User: The target is the protein component of ribonuclease P from Tissierellia: MKKEIRLRKNREFQTVYRRGKNFWNKEFTIFIRPTNKKRARFGVSITKKFGKANKRNLIKRRIKEIIRLNVCDLGLGYEMVILPKKNTLEIDYIELEKSLLRLINCALKKVLN

The starting minibinder has 65 residues: EPRKLTEKEKKEIVSSLKKLLKKVKDKNERYGIEHAIEIVEDNSVMGAEDYKKQAENLNRLFGNQ

Predicted complex (target, then binder):
Amino acid sequence: MKKEIRLRKNREFQTVYRRGKNFWNKEFTIFIRPTNKKRARFGVSITKKFGKANKRNLIKRRIKEIIRLNVCDLGLGYEMVILPKKNTLEIDYIELEKSLLRLINCALKKVLN
Amino acid sequence: EPRKLTEKEKKEIVSSLKKLLKKVKDKNERYGIEHAIEIVEDNSVMGAEDYKKQAENLNRLFGNQ
């Protein structure tokens, strides 16, 4: 995930948590807020109880790759925080990709009309 | 930087969300509330005021159903 599309500061995550809408499926919770900017920005936040550092880093890397390959920059302005559930360790990359992209598409339709 | 939940606050929020979970039948809404409970119990991804706000929002959205 490129630096310019990452949420980096704790304050940026907090803004999304406080002002964003929530969307859910079996594998993920996402928070999303529209912005006036012409590009999407993303953060990944993983609980300590999710697992050990290597497992957290694996899932974070997979989520970043899914975003990099599949989320088109259509000039849409939003910020999103993605929180995986522990059960994402039980599924392969293709299933993770399908679950995440379906949820993101649903959320975008409802937030950005 | 943000203040974390005390153990008392955590227990109160988890209890409230567990009561809410008993009322909600929709599968995806149940997944969301279950995950919110896990996130609150972990107490590491948000500040205390963020946790309180999210619990209030979930109760407002689903609590009178």

Where do they meet?

Advisor: The binder's second and third helices and their connecting loop cover target strands bearing Trp24, Thr29, Phe31 and Leu83. Flanking these are the target's helical Tyr17 and Arg18 and its Thr47 to Lys49 stretch. All structures here are computed models, and all outcomes are predictions rather than measurements.

User: Each trial mutates the best binder so far, the template. What does H35F do?

Advisor: It is predicted to weaken binding. His35, in the binder's second helix, hydrogen-bonds to target Thr29 and rests against Leu83 and Lys85. Phenylalanine keeps a ring but cannot form that bond, a plausible cause, though the variant cannot be placed reliably.

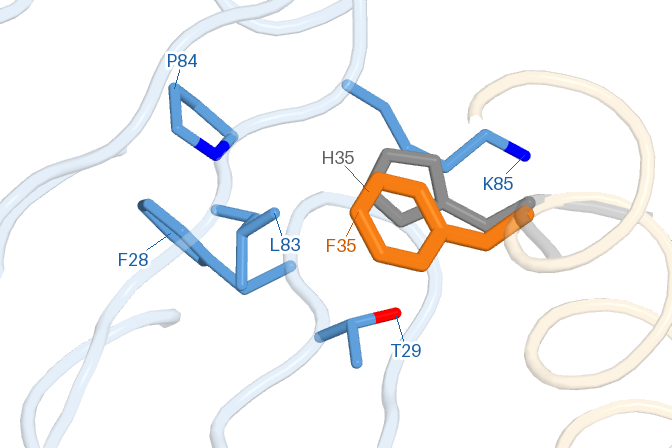
H35F is overlaid on the template's pose, with the old side chain gray, the new one orange, and target residues, including Thr29 and Leu83, blue. Each close-up shows one of several predicted models, with close polar atoms joined by dashes; some don't hold up in repeat predictions, and the text doesn't count them.

User: What about K53M with F62G?

Advisor: Predicted affinity falls. In the third helix, Lys53 grazes target Arg18 and Phe62 lies against target Trp24. The new arrangement is uncertain. Glycine removes the ring and tends to destabilize helices, but either mutation could be responsible.

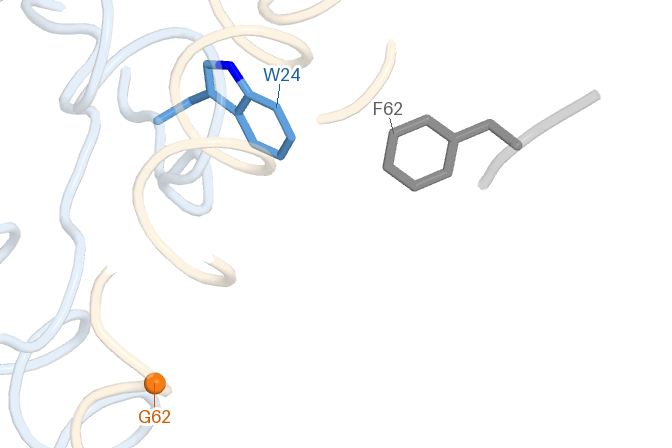
F62G is shown on the template's pose beside target Trp24.

User: And P2N with N28H?

Advisor: Predicted binding is reduced. Pro2, in the opening loop, only brushes target Asn10 and Gln14, as second-helix Asn28 does target Trp24 and Asn25. These marginal contacts do not explain the loss, and the variant has no dependable placement.

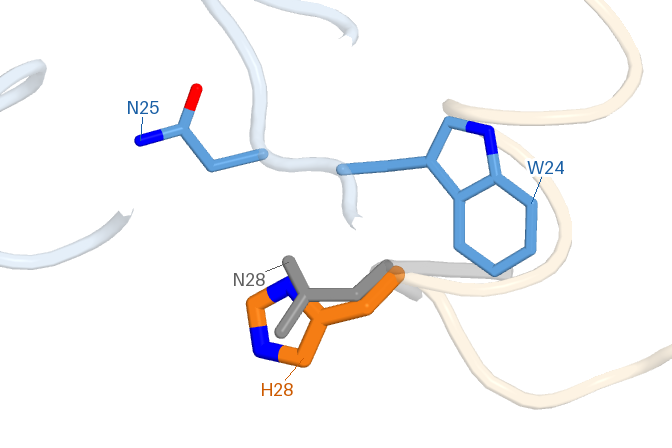
N28H is superimposed on the template near target Trp24 and Asn25.

User: How does H35M with D42L fare?

Advisor: The modelled interface deteriorates. Asp42, in the second helix, sits along target Thr47 to Lys49 and hydrogen-bonds to the backbone of Lys48 and Lys49. Both mutations replace hydrogen-bonding side chains with nonpolar ones, which may be the cost, although the new contacts are unresolved.

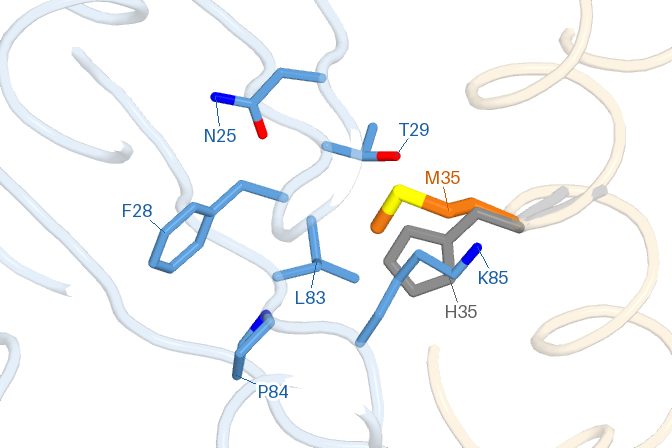
H35M is laid onto the template's pose by target Thr29, Leu83 and Lys85.

User: What happens with K53Y?

Advisor: Predicted affinity rises sharply, and this becomes the template. Where lysine hardly reaches target Arg18, tyrosine settles against it. An aromatic ring suits arginine's flat guanidinium group, and removing a nearby positive charge may also help.

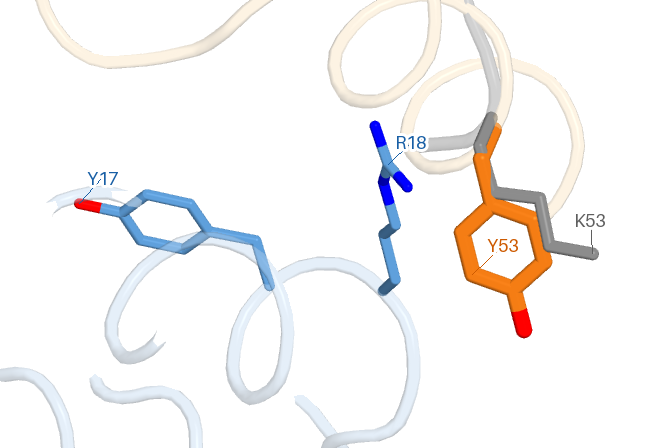
K53Y is shown with target Tyr17 and Arg18.

User: And E34D with D42L?

Advisor: Predicted binding is greatly reduced. Second-helix Glu34 skims target Lys85, and aspartate is shorter still, while Leu42 cannot accept hydrogen bonds from the target backbone. No trustworthy pose emerges. Two losses involving D42L cast suspicion on it, but neither isolates it.

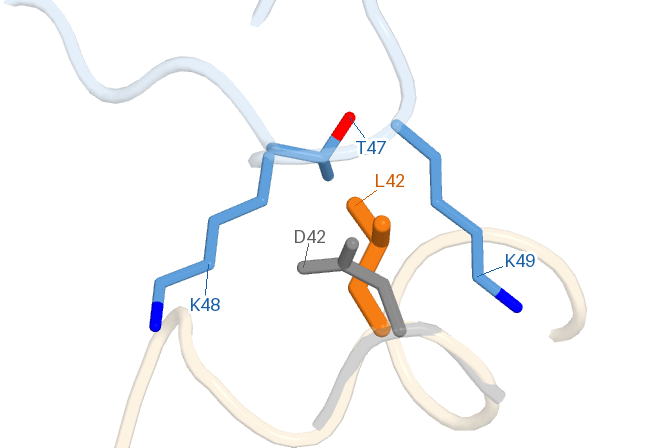
D42L is overlaid on the template beside target Thr47, Lys48 and Lys49.

User: What do Y31Q and G32Y do together?

Advisor: They are predicted to weaken binding considerably. In the second helix, Tyr31 leans on target Asn25 and Lys26, and Gly32 sits at the edge of target Trp24. Lost ring packing or crowding at position 32 could be responsible, but the variant's geometry is uncertain.

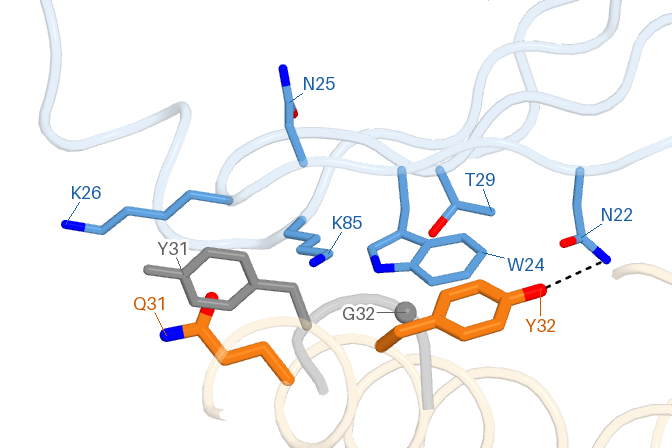
Y31Q and G32Y appear with target Trp24, Asn25 and Lys26.

User: How about Y31E with Q54L?

Advisor: Predicted affinity falls. Glu31 only grazes the target residues that tyrosine covers. In the third helix, Leu54 stays against target Phe31 but loses glutamine's hydrogen bonds to target Asn22 and the Tyr17 backbone. Either loss could outweigh the contact binder Asp42 gains with target Lys49.

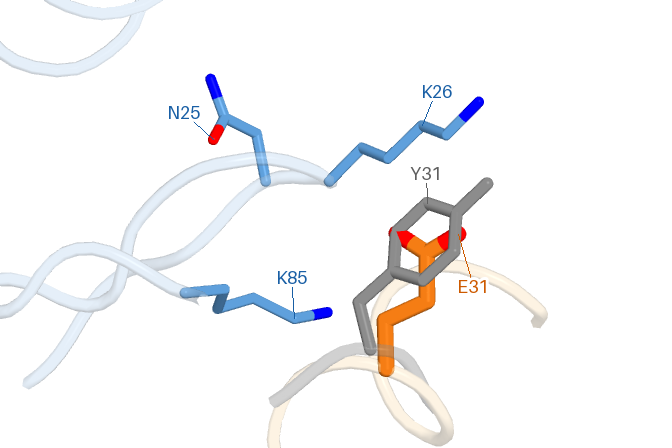
Y31E is shown near target Asn25, Lys26 and Lys85.

User: And E49L with D50S?

Advisor: The modelled interface deteriorates markedly. Both sit in the third helix, where Glu49 brushes target Arg18 and Asp50 lies against it in a salt bridge. Serine offers neither charge nor much packing surface, which may matter, but the pose is unreliable and the mutations cannot be separated.

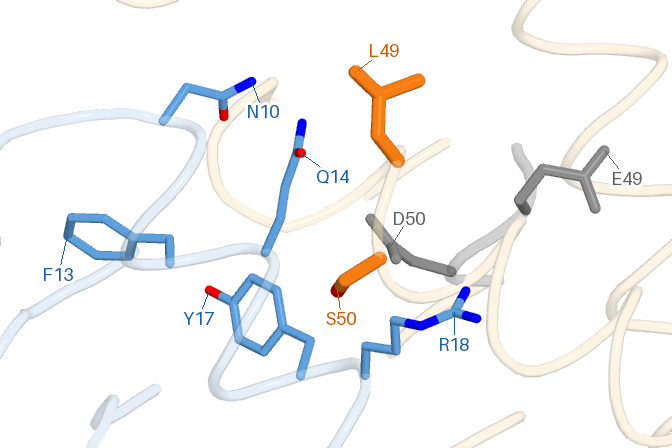
E49L and D50S appear with target Gln14, Tyr17 and Arg18.

User: What comes of H35L with L58F?

Advisor: Predicted affinity falls steeply. Leu35 cannot keep histidine's bond to target Thr29, and phenylalanine may be too bulky where third-helix Leu58 meets target Trp24. Without a credible pose, both explanations remain inferences.

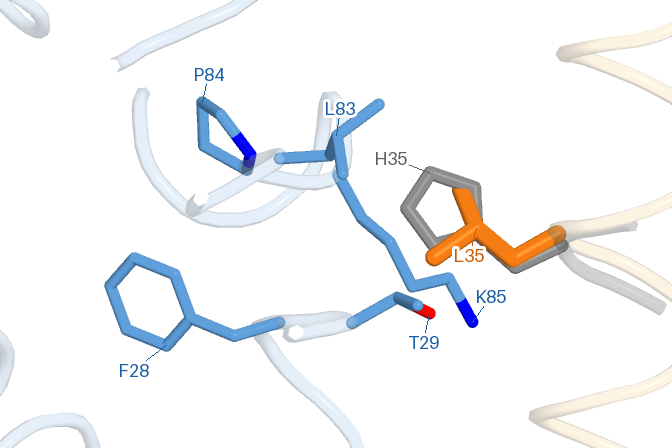
H35L is shown among target Thr29, Leu83 and Lys85.

User: What does Y31E do alone?

Advisor: Predicted binding is strongly reduced. The variant's placement is unclear, but the tyrosine's packing against target Asn25 and Lys26 appears more valuable than a negative charge near that lysine. The loss is milder with Q54L present, a difference the contacts do not clearly explain.

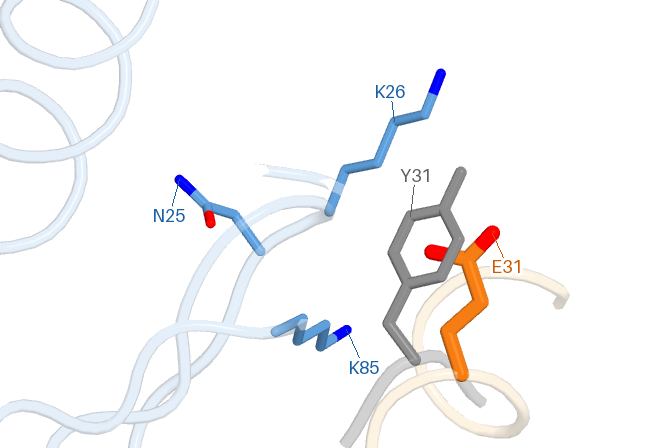
Y31E appears beside target Asn25, Lys26 and Lys85.

User: And V45I with D50V?

Advisor: The modelled interface improves greatly, and both mutations enter the template. In the connecting loop, Val45 touches only target Thr47, whereas isoleucine also reaches Tyr17, Ser45 and Leu83, and its backbone hydrogen-bonds to Gln14. Val50 gives up the salt bridge but rests on target Tyr17 and Arg18, so that charge is dispensable here. Binder Glu34 gains a salt bridge to target Lys85, and the backbone of binder Gly47 bonds to target Gln14. Broader nonpolar packing probably helps, though neither mutation can take sole credit.

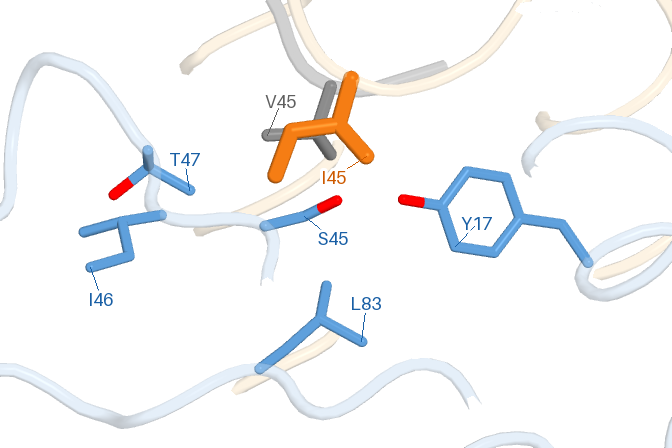
V45I is shown with target Tyr17, Ser45, Thr47 and Leu83.

User: How does E29D with M46L fare?

Advisor: There is a large fall in predicted affinity. Second-helix Asp29 hydrogen-bonds to target Trp24, where glutamate has no lasting contact. However, loop residue Leu46 keeps only target Tyr17, whereas methionine also reaches Phe31. Binder Glu34 loses its salt bridge, and binder Ile45 loses target Leu83. Methionine's longer, flexible chain may seat the loop better.

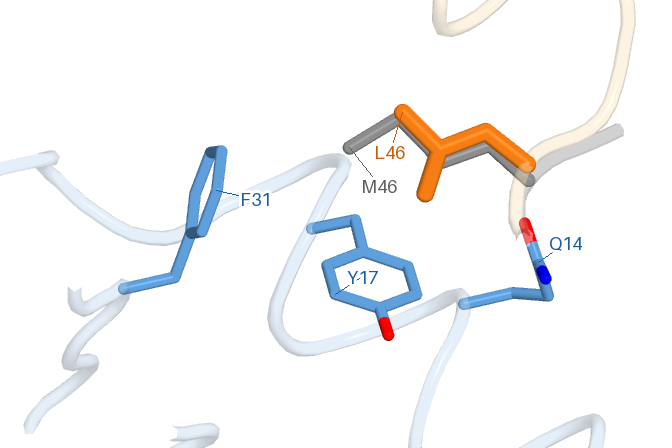
M46L appears with target Gln14, Tyr17 and Phe31.

User: What about H35V with M46T?

Advisor: The pair is predicted to weaken binding severely. These short, branched residues probably forfeit histidine's bond to target Thr29 and methionine's reach across target Tyr17 and Phe31, although the complex is too uncertain to confirm either.

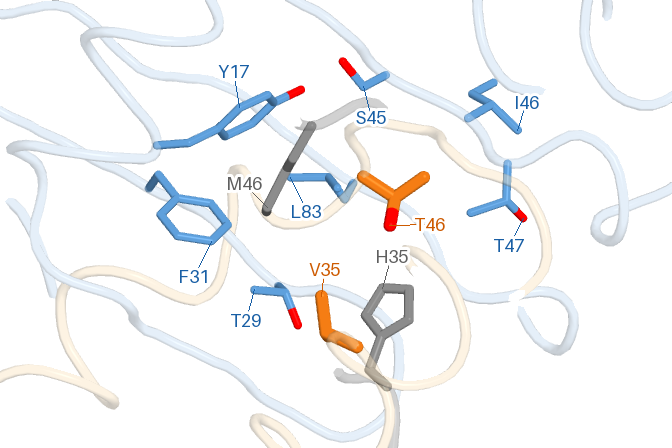
H35V and M46T are overlaid on the template near target Tyr17, Thr29 and Phe31.

User: And I45D?

Advisor: Predicted binding is reduced. Asp45 retains the backbone bond to target Gln14 but loses all of isoleucine's packing, suggesting that this spot prefers a nonpolar side chain. Hydrogen bonds from binder Asp42 to target Lys49 and binder Gln54 to target Asn22 also disappear, while binder Pro2 gains contact with target Gln14.

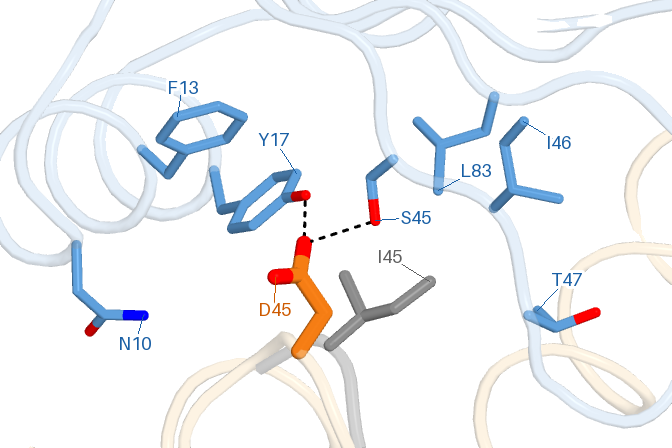
I45D is shown among target Tyr17, Ser45, Thr47 and Leu83.

User: What happens with E29D and Q54W?

Advisor: Predicted affinity rises, and both are carried forward. Trp54 loses glutamine's bond to the target Tyr17 backbone, but keeps the Asn22 bond and Phe31 contact and adds packing against Asn22. Asp29 again bonds to target Trp24, while binder Ile33 and Tyr53 pick up contacts with target Trp24 and Arg18, respectively. Tryptophan's broad ring with a hydrogen-bond donor plausibly suits this spot, but neither mutation is tested alone.

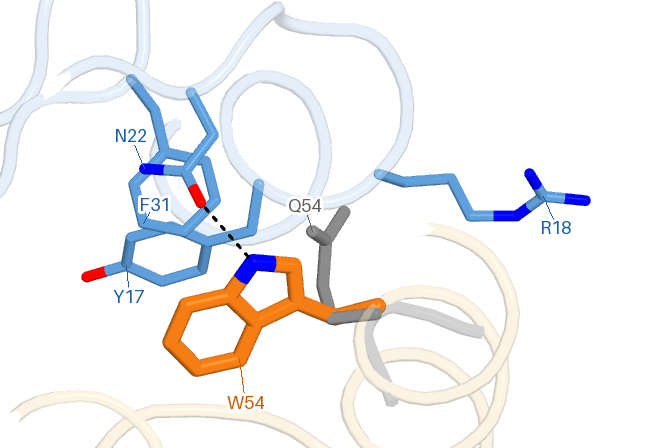
Q54W appears with target Tyr17, Asn22 and Phe31.

User: Which design ranks highest overall?

Advisor: The one carrying E29D, V45I, D50V, K53Y and Q54W, with predicted binding greatly improved over the start: EPRKLTEKEKKEIVSSLKKLLKKVKDKNDRYGIEHAIEIVEDNSIMGAEVYKYWAENLNRLFGNQ

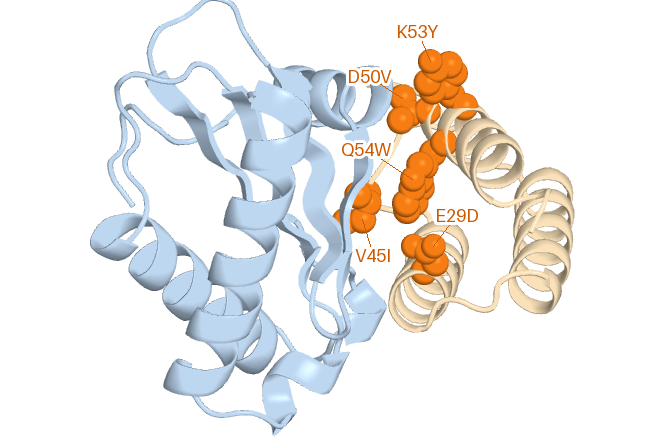
The final complex shows the target in pale blue and the binder in pale orange, with side chains that differ from the start as orange spheres.

User: What does this target want from a binder?

Advisor: The predictions favor nonpolar packing around target Tyr17, supplied by binder Ile45, Met46 and Val50. They also favor binder aromatics: Tyr31 against target Asn25 and Lys26, Tyr53 against target Arg18, and Trp54 against target Asn22 and Phe31. Binder Ile33, Leu58 and Phe62 cover target Trp24, with Asp29 adding a hydrogen bond. The other favored polar partners are binder His35 for target Thr29, Asp42 for the target's Lys48 and Lys49 backbone, and Glu34 for target Lys85.

They disfavor acidic residues at binder positions 31 and 45 and nonpolar replacements for His35. Less certainly, since the evidence comes from paired mutations, they also disfavor leucine at 42, shortening Met46 and removing the Phe62 ring.